# Design review: a minibinder for a CENP-V/GFA domain-containing protein

Target sequence: MLTGTCHCGAAHWMLEGDPGPVTACNCTLCRRYGTLWAYDYVDERIRVSGPMGSYTRAGQEDPSLEILFCPRCACVLGWRGLRASASGRRRMAVNVRLAPPEAVADLPIDHFDGLDTYDDLPRDGRCVRDMWF

Starting binder sequence: GYTVSDVLDVLEAAMNNPEKYENAEYYEAQLRERVANLEASKKDAARLRKVMQDYHPMDDVAKRLLKIIKEALDAWEAANQ

Co-folded model of the target and the binder:
Amino acid sequence: MLTGTCHCGAAHWMLEGDPGPVTACNCTLCRRYGTLWAYDYVDERIRVSGPMGSYTRAGQEDPSLEILFCPRCACVLGWRGLRASASGRRRMAVNVRLAPPEAVADLPIDHFDGLDTYDDLPRDGRCVRDMWF
Amino acid sequence: GYTVSDVLDVLEAAMNNPEKYENAEYYEAQLRERVANLEASKKDAARLRKVMQDYHPMDDVAKRLLKIIKEALDAWEAANQ
Repeated sequence: MLTGTCHCGAAHWMLEGDPGPVTACNCTLCRRYGTLWAYDYVDERIRVSGPMGSYTRAGQEDPSLEILFCPRCACVLGWRGLRASASGRRRMAVNVRLAPPEAVADLPIDHFDGLDTYDDLPRDGRCVRDMWF
Repeated sequence: GYTVSDVLDVLEAAMNNPEKYENAEYYEAQLRERVANLEASKKDAARLRKVMQDYHPMDDVAKRLLKIIKEALDAWEAANQ
């Protein structure tokens, strides 16, 4: 069980099992947050709790996801898909920067080009610890 | 012809299908057909590009589908500048 907590302590996420490699996306939104995403589905391995603000991309009339953030301290907790499948599943990610550093430090990074190509760039050997400093 | 909504329907079906790995070629073919026959205005093309920019793919199938749409939109915009 991995947990992430915002700076003020009010908002949390929990992730059961192995978070796997995390994604660093370079799109205009993700690069501004500096987030590192671990993916799963709502109410499967991920649960969130506490106060949550929601942001959808400015100027987007058909948003596919919402950013979840703590309205008190502004920490980005994750994102959540806005549409459920016919089976009821919704996509979700948590920001592993909110986890205890030692719990996630060695997770490898998938560098995703969400700005142009929608391809992963080759891994360069960096792990989560290398994205802090 | 197909609309932007018809293209999004394939994307949504593929992204929310728990067996999409086994059906990847099917979804790619459906998407290619729909984008090849897409009847879109400038507003429709911009709408679709904004949806793509907002999308966060979880896996390789999702990434390939987004690339198919991107390539079609780039070609459409080049032809309609």

The site on the target, a CENP-V/GFA domain-containing protein, centered on strands carrying Tyr39, Tyr41, Leu65, Trp79, Arg91 and Phe112. Around them lay target loops spanning Arg57 to Ser64, Arg83 to Arg89, and the acidic stretch from Asp116 to Asp120.

The 81-residue binder met the strands with His56, Pro57 and Met58, in the loop between its third and fourth helices. Helix 3 ran along the target's Arg57 loop, helix 1 reached its Arg83 loop, and helix 4 faced the acidic stretch. All structures here were modeled, and every effect on binding is a prediction rather than a measurement.

## 1. Lys50Gln

For Lys50Gln, predicted affinity was essentially unaltered. In binder helix 3, Lys50 had made a hydrogen bond through its backbone to target Gln60. Glutamine kept that bond and added one to the backbone of target Gly59. A main-chain contact can survive a change of side chain, which probably explains the tolerance. The starting design remained the best so far.

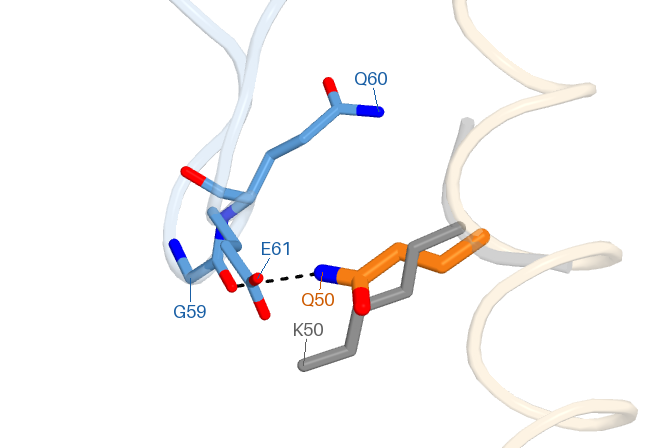
Lys50Gln beside target Gly59, Gln60 and Glu61, with the old side chain in gray, the new one in orange and target residues in blue. These views use one predicted model apiece and draw its polar contacts as dashes; the text goes by what most predictions agree on, which may be fewer bonds.

## 2. Met58Phe

The Met58Phe variant was predicted to destabilize binding. From the binder's central loop, Met58 had nestled against target Tyr39, Asp40, Tyr41 and Arg91. With phenylalanine, the binder could not be placed reliably, so its contacts were unknown. A rigid ring may fit poorly where a flexible methionine can bend around its neighbors. Met58 was kept.

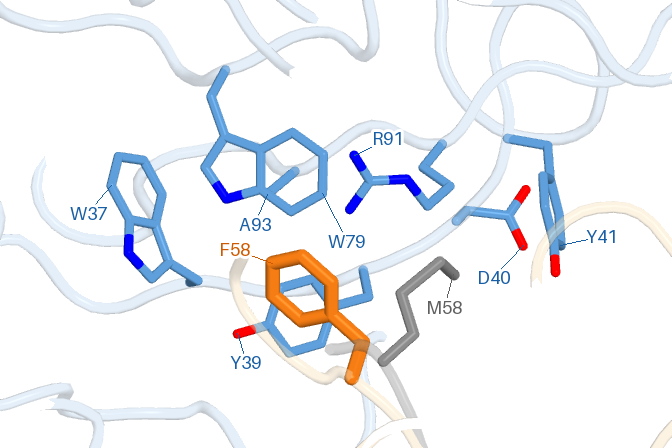
Met58Phe, laid onto the earlier design's pose, among target residues including Tyr39, Tyr41, Trp79 and Arg91.

## 3. Met58Ser

For Met58Ser, computed binding to the target was lower, and no dependable model of the complex emerged. Serine is short and polar, and probably could not cover the surface of target Tyr39 and Tyr41 as methionine had. Together with the phenylalanine result, this suggested that both nonpolar reach and shape mattered here. The mutation was dropped.

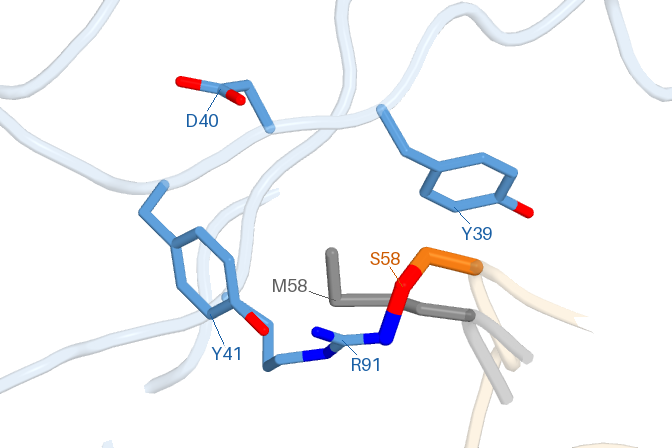
Met58Ser with target Tyr39, Asp40, Tyr41 and Arg91.

## 4. Lys67Arg

With Lys67Arg, the modeled complex seemed more tightly bound. Lys67, in binder helix 4, had rested against target Asp119 and formed a salt bridge with it. Arginine preserved this while also contacting target Tyr118 and hydrogen bonding to its backbone. The broad guanidinium group can serve several acceptors at once, a plausible source of the gain.

Elsewhere, binder Glu12 gained a salt bridge to target Arg91, and binder His56 lost its backbone hydrogen bond to that residue. This variant became the best design so far.

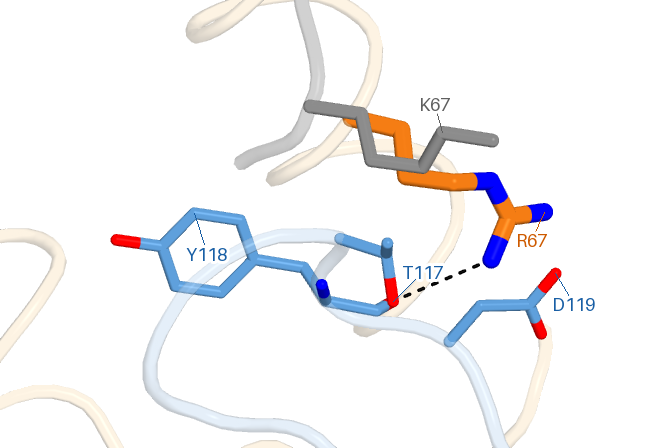
Lys67Arg beside target Thr117, Tyr118 and Asp119.

## 5. Arg67Tyr

Against the target, the Arg67Tyr form was predicted to perform worse than the best design so far. Its position on the target was uncertain. Tyrosine can donate a hydrogen bond but has no positive charge, so losing the salt bridge to target Asp119 was a likely cost. Arg67 stayed.

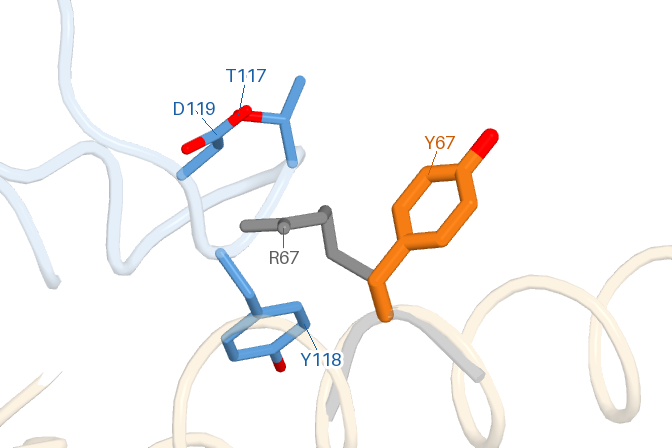
Arg67Tyr beside target Thr117, Tyr118 and Asp119.

## 6. Asp60Val/Arg67Glu

Relative to the best design so far, Asp60Val/Arg67Glu was predicted to strongly disfavor complex formation, and it gave no trustworthy bound structure. In helix 4, binder Asp60 had sat near the like charge of target Asp120, a repulsion that valine would remove. Glu67, however, would bring a negative charge toward target Asp119. That reversal may have outweighed any relief, although the effects were not separated. Neither mutation was kept.

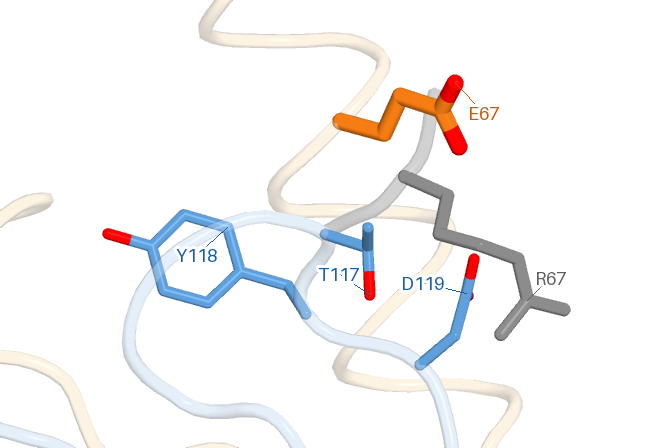
The Arg67Glu mutation with target Thr117, Tyr118 and Asp119.

## 7. Met58Glu

For Met58Glu, predicted affinity was severely compromised, and the binding mode was unresolved. Glutamate approaches methionine in length, but it would put a carboxylate against the target's tyrosines and near its Asp40. Stripping water from that charge probably cost more than nearby target Arg91 could repay. Methionine was again retained.

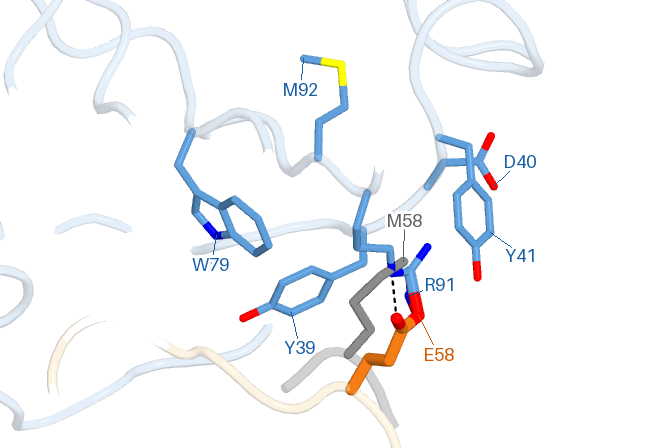
Met58Glu among target Tyr39, Asp40, Tyr41, Trp79, Arg91 and Met92.

## 8. Asp54Phe/Arg67Ala

The computed verdict on Asp54Phe/Arg67Ala was a large destabilization of binding. Asp54, in binder helix 3, had formed a salt bridge with target Arg57, touched Gln60 and hydrogen bonded with Ser64. Phenylalanine offers no polar side-chain partner to that loop, and alanine at 67 cannot pair with target Asp119. Either loss could have contributed, and there was no reliable structure to inspect. Both mutations were discarded.

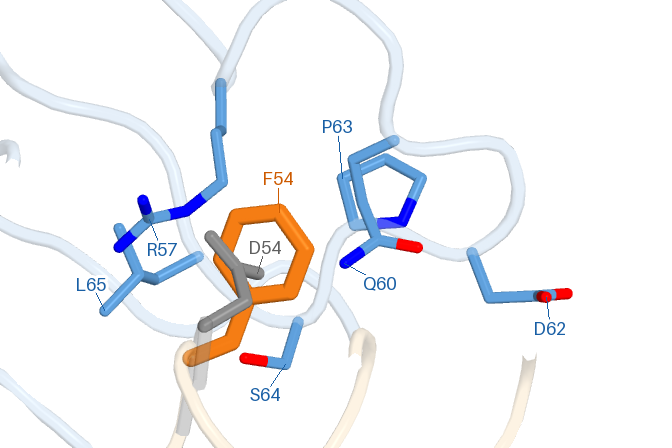
Asp54Phe, laid onto the earlier design's pose, near target Arg57, Gln60, Asp62 and Ser64.

## 9. Asp54Phe/Leu66Val

For Asp54Phe/Leu66Val, expected binding was much lower, with no convincing placement on the target. Leu66 in binder helix 4 had leaned on target Tyr118; valine is shorter and less suited to a helix. The recurrence of Asp54Phe cast suspicion on the loss of aspartate's polar network, but that mutation was never tested alone. The best design so far was unchanged.

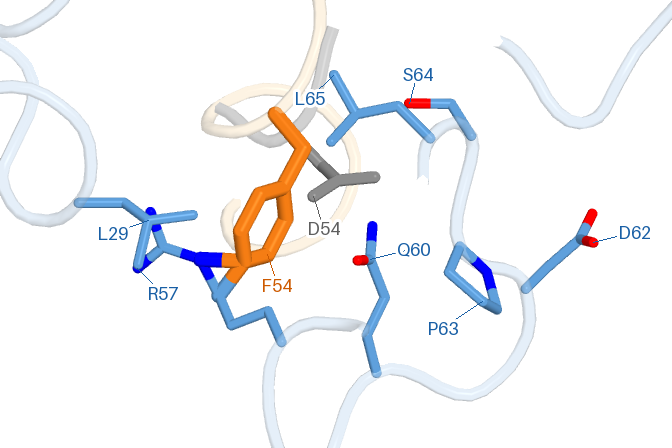
Asp54Phe with target residues including Leu29, Arg57, Gln60 and Ser64.

## 10. Gln53Arg/Pro57Asp

With Gln53Arg/Pro57Asp, the modeled complex seemed far more loosely bound, and its geometry was uncertain. The backbone of binder Gln53, in helix 3, had hydrogen bonded to target Arg57, while binder Pro57 had lain against target Phe112. Arginine might be repelled by the first partner, and aspartate would offer the second a charge in place of a rigid, nonpolar ring. Their shares of the loss were unknown, and neither was carried forward.

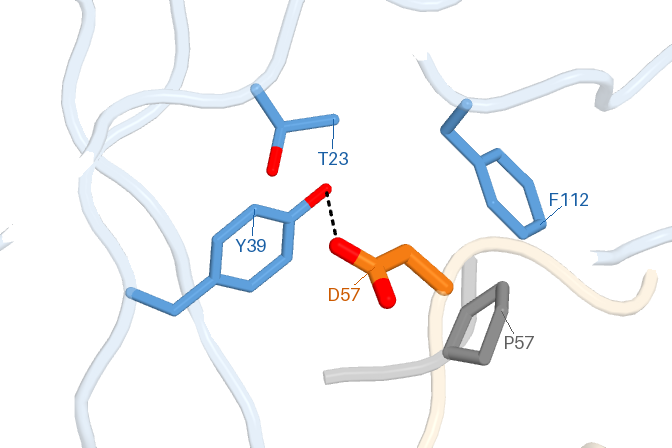
The Pro57Asp mutation near target Thr23, Tyr39 and Phe112.

## 11. Glu12Asp

The Glu12Asp form was predicted to bind the target better than the best design so far. In that design, Glu12 of helix 1 had formed a salt bridge with target Arg91. Aspartate instead settled against target Arg83 and paired with its charge. Binder Pro18 also gained contact with target Tyr41, and binder Lys70 with target Thr117. Since the charge was conserved, the shorter side chain may simply have let the binder seat better. Asp12 was carried forward with Arg67.

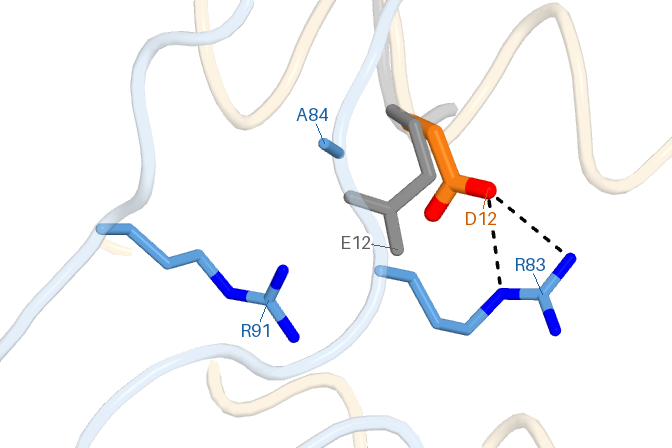
Glu12Asp beside target Arg83, Ala84 and Arg91.

## 12. Met15Arg

Compared with the best design so far, Met15Arg was computed to weigh heavily against complex formation. Met15, in binder helix 1, had lain against target Arg91. The variant yielded no credible bound arrangement, but repulsion was a reasonable explanation, since it would add a positive charge beside target Arg91 and Arg83. Met15 was retained.

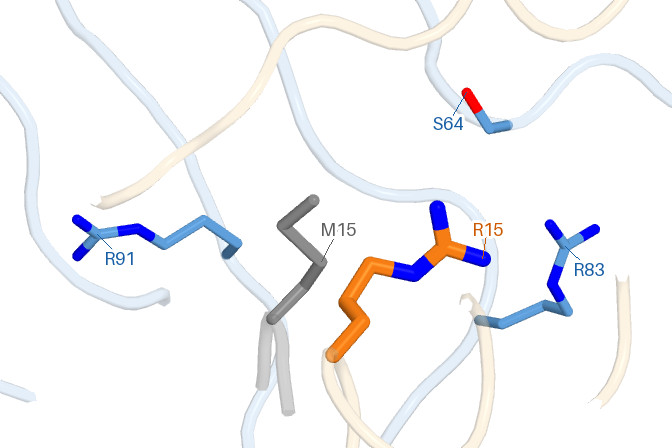
Met15Arg with target Ser64, Arg83 and Arg91.

## 13. Asn16Gly/Arg67Asn

For Asn16Gly/Arg67Asn, predicted affinity fell sharply, and the new contacts could not be established. Binder Asn16 had hydrogen bonded to the backbone of target Arg83 and Arg91 and touched Arg89. Glycine removes that side chain and may loosen helix 1, while asparagine at 67 lacks arginine's reach and its charge for target Asp119. Both flanks of the interface may have suffered, and the pair was set aside.

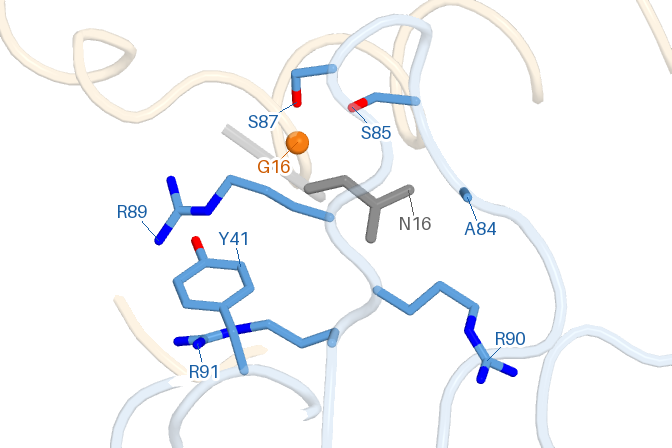
The Asn16Gly mutation near target Tyr41, Ser85, Arg89 and Arg91.

## 14. Lys63Trp

The Lys63Trp variant was predicted to be strongly destabilizing for binding. Lys63, in binder helix 4, had contacted target Phe112 and formed a salt bridge with target Asp120. Lysine suits such a boundary because it has a nonpolar stem and a charged tip. Tryptophan added bulk and removed the charge; without a well-defined complex, either remained a possible cause. Lys63 stayed.

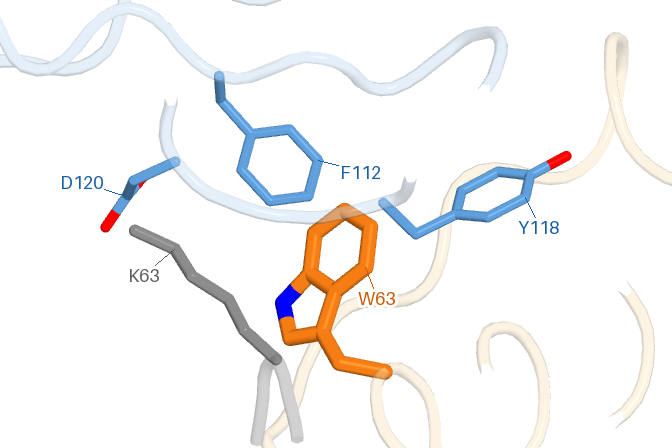
Lys63Trp beside target Phe112, Tyr118 and Asp120.

## 15. Lys70Phe

For Lys70Phe, modeled binding to the target was far lower. Lys70, further along binder helix 4, had stretched across target Asp116, Thr117 and Tyr118, whereas phenylalanine met only Tyr118. More distant contacts also disappeared: binder Met15 with target Arg91, binder Pro18 with target Tyr41, and binder Val51 with target Asp62. Replacing a flexible cation beside the acidic loop may have shifted the whole binder. The mutation was rejected.

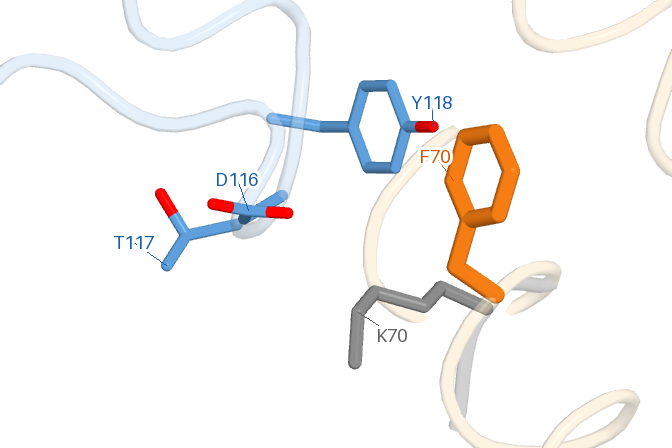
Lys70Phe with target Asp116, Thr117 and Tyr118.

## 16. Lys63Ser

With Lys63Ser, the predicted complex seemed much more weakly held, and the binder had no clear orientation on the target. Serine cannot form the salt bridge with target Asp120 and would probably fall short of target Phe112. Since small and large replacements both fared badly, the loss of lysine's charge and reach was a better explanation than crowding alone. Lysine was kept.

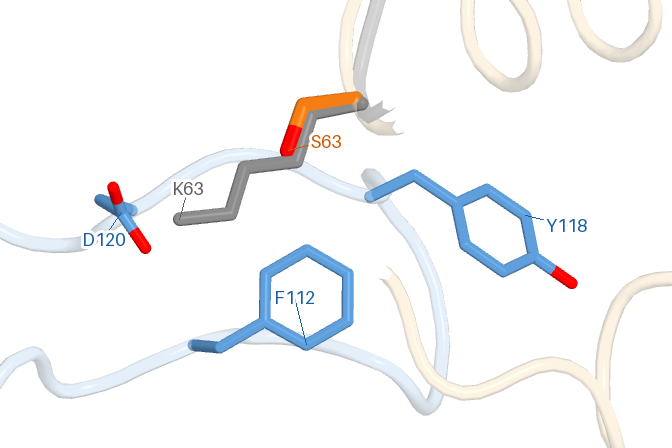
Lys63Ser, laid onto the earlier design's pose, with target Phe112, Tyr118 and Asp120.

## 17. Asn17Asp/Tyr21Glu

Against the target, the Asn17Asp/Tyr21Glu form was predicted to perform far better than the best design so far. Asn17, in the loop after binder helix 1, had only grazed target Tyr41, and aspartate just brushed target Arg89. Binder position 21, in helix 2, had no lasting contact in either form. Binder Pro18 lost contact with target Tyr41, and binder Asp54 lost its packing against target Ser64 and the hydrogen bond from its own backbone to that residue.

These contacts did not explain the gain. Added negative charge may have attracted the target's arginine-rich loop from a distance, or the binder's own fold may have benefited. Neither mutation could be credited alone, and both were carried forward.

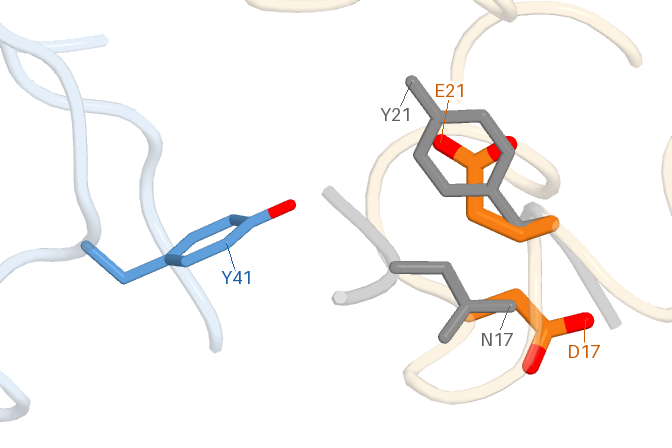
Asn17Asp/Tyr21Glu with target Tyr41.

## 18. Asp12Ala/Asp17Ser

Relative to the best design so far, Asp12Ala/Asp17Ser was predicted to disfavor complex formation. Binder Ala12 still touched target Arg83 but gave up the salt bridge, while Ser17, like aspartate, only skimmed target Arg89. Binder Met15 lost contact with target Arg91, binder Lys20 its hydrogen bond to target Tyr41, and binder Asp54 its packing against target Arg57. The result was consistent with a preference for negative charge on this flank, without showing which aspartate mattered more. Both aspartates were retained.

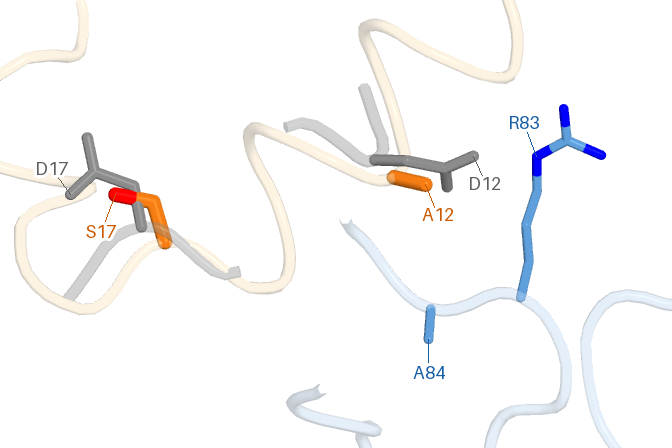
Asp12Ala/Asp17Ser with target Arg83 and Ala84.

## The best design and what the target wants

The best design overall was variant 17, which carried Glu12Asp/Asn17Asp/Tyr21Glu/Lys67Arg and was predicted to bind far better than the start, with a confidently modeled interface.

Final binder sequence: GYTVSDVLDVLDAAMNDPEKEENAEYYEAQLRERVANLEASKKDAARLRKVMQDYHPMDDVAKRLLRIIKEALDAWEAANQ

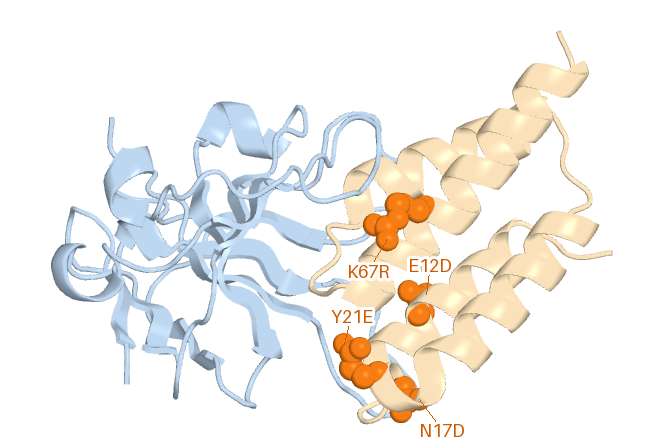
The whole final complex, with the target in pale blue, the binder in pale orange and the side chains that differ from the start as orange spheres.

At the center, the predictions favor a binder loop that fits closely against the target's strands. His56 met target Cys30, Leu65 and Trp79, Pro57 met target Phe112, and the flexible, nonpolar Met58 met target Tyr39 and Tyr41. Aromatic, small polar and acidic replacements at 58 all lowered predicted binding. Nearby, binder Asp54 supplied a partner for target Arg57 and Ser64. The case for Asp54 and Pro57 rests on contacts and paired mutations, and His56 was never varied.

On the flanks, the predictions favor complementary charge. Helix 4 did best with long, positive side chains facing the target's acidic loop: lysine at 63 and 70, and arginine at 67, with Leu66 against target Tyr118. Toward the target's Arg83, Arg89 and Arg91, the favored binder had a short acid at 12, uncharged methionine at 15, and acids at 17 and 21, which were introduced only as a pair. The predictions argue against placing a positive charge at 15, removing the positive charges at 63, 67 or 70, or trading the flexible side chains at 58, 63, 67 and 70 for aromatic rings.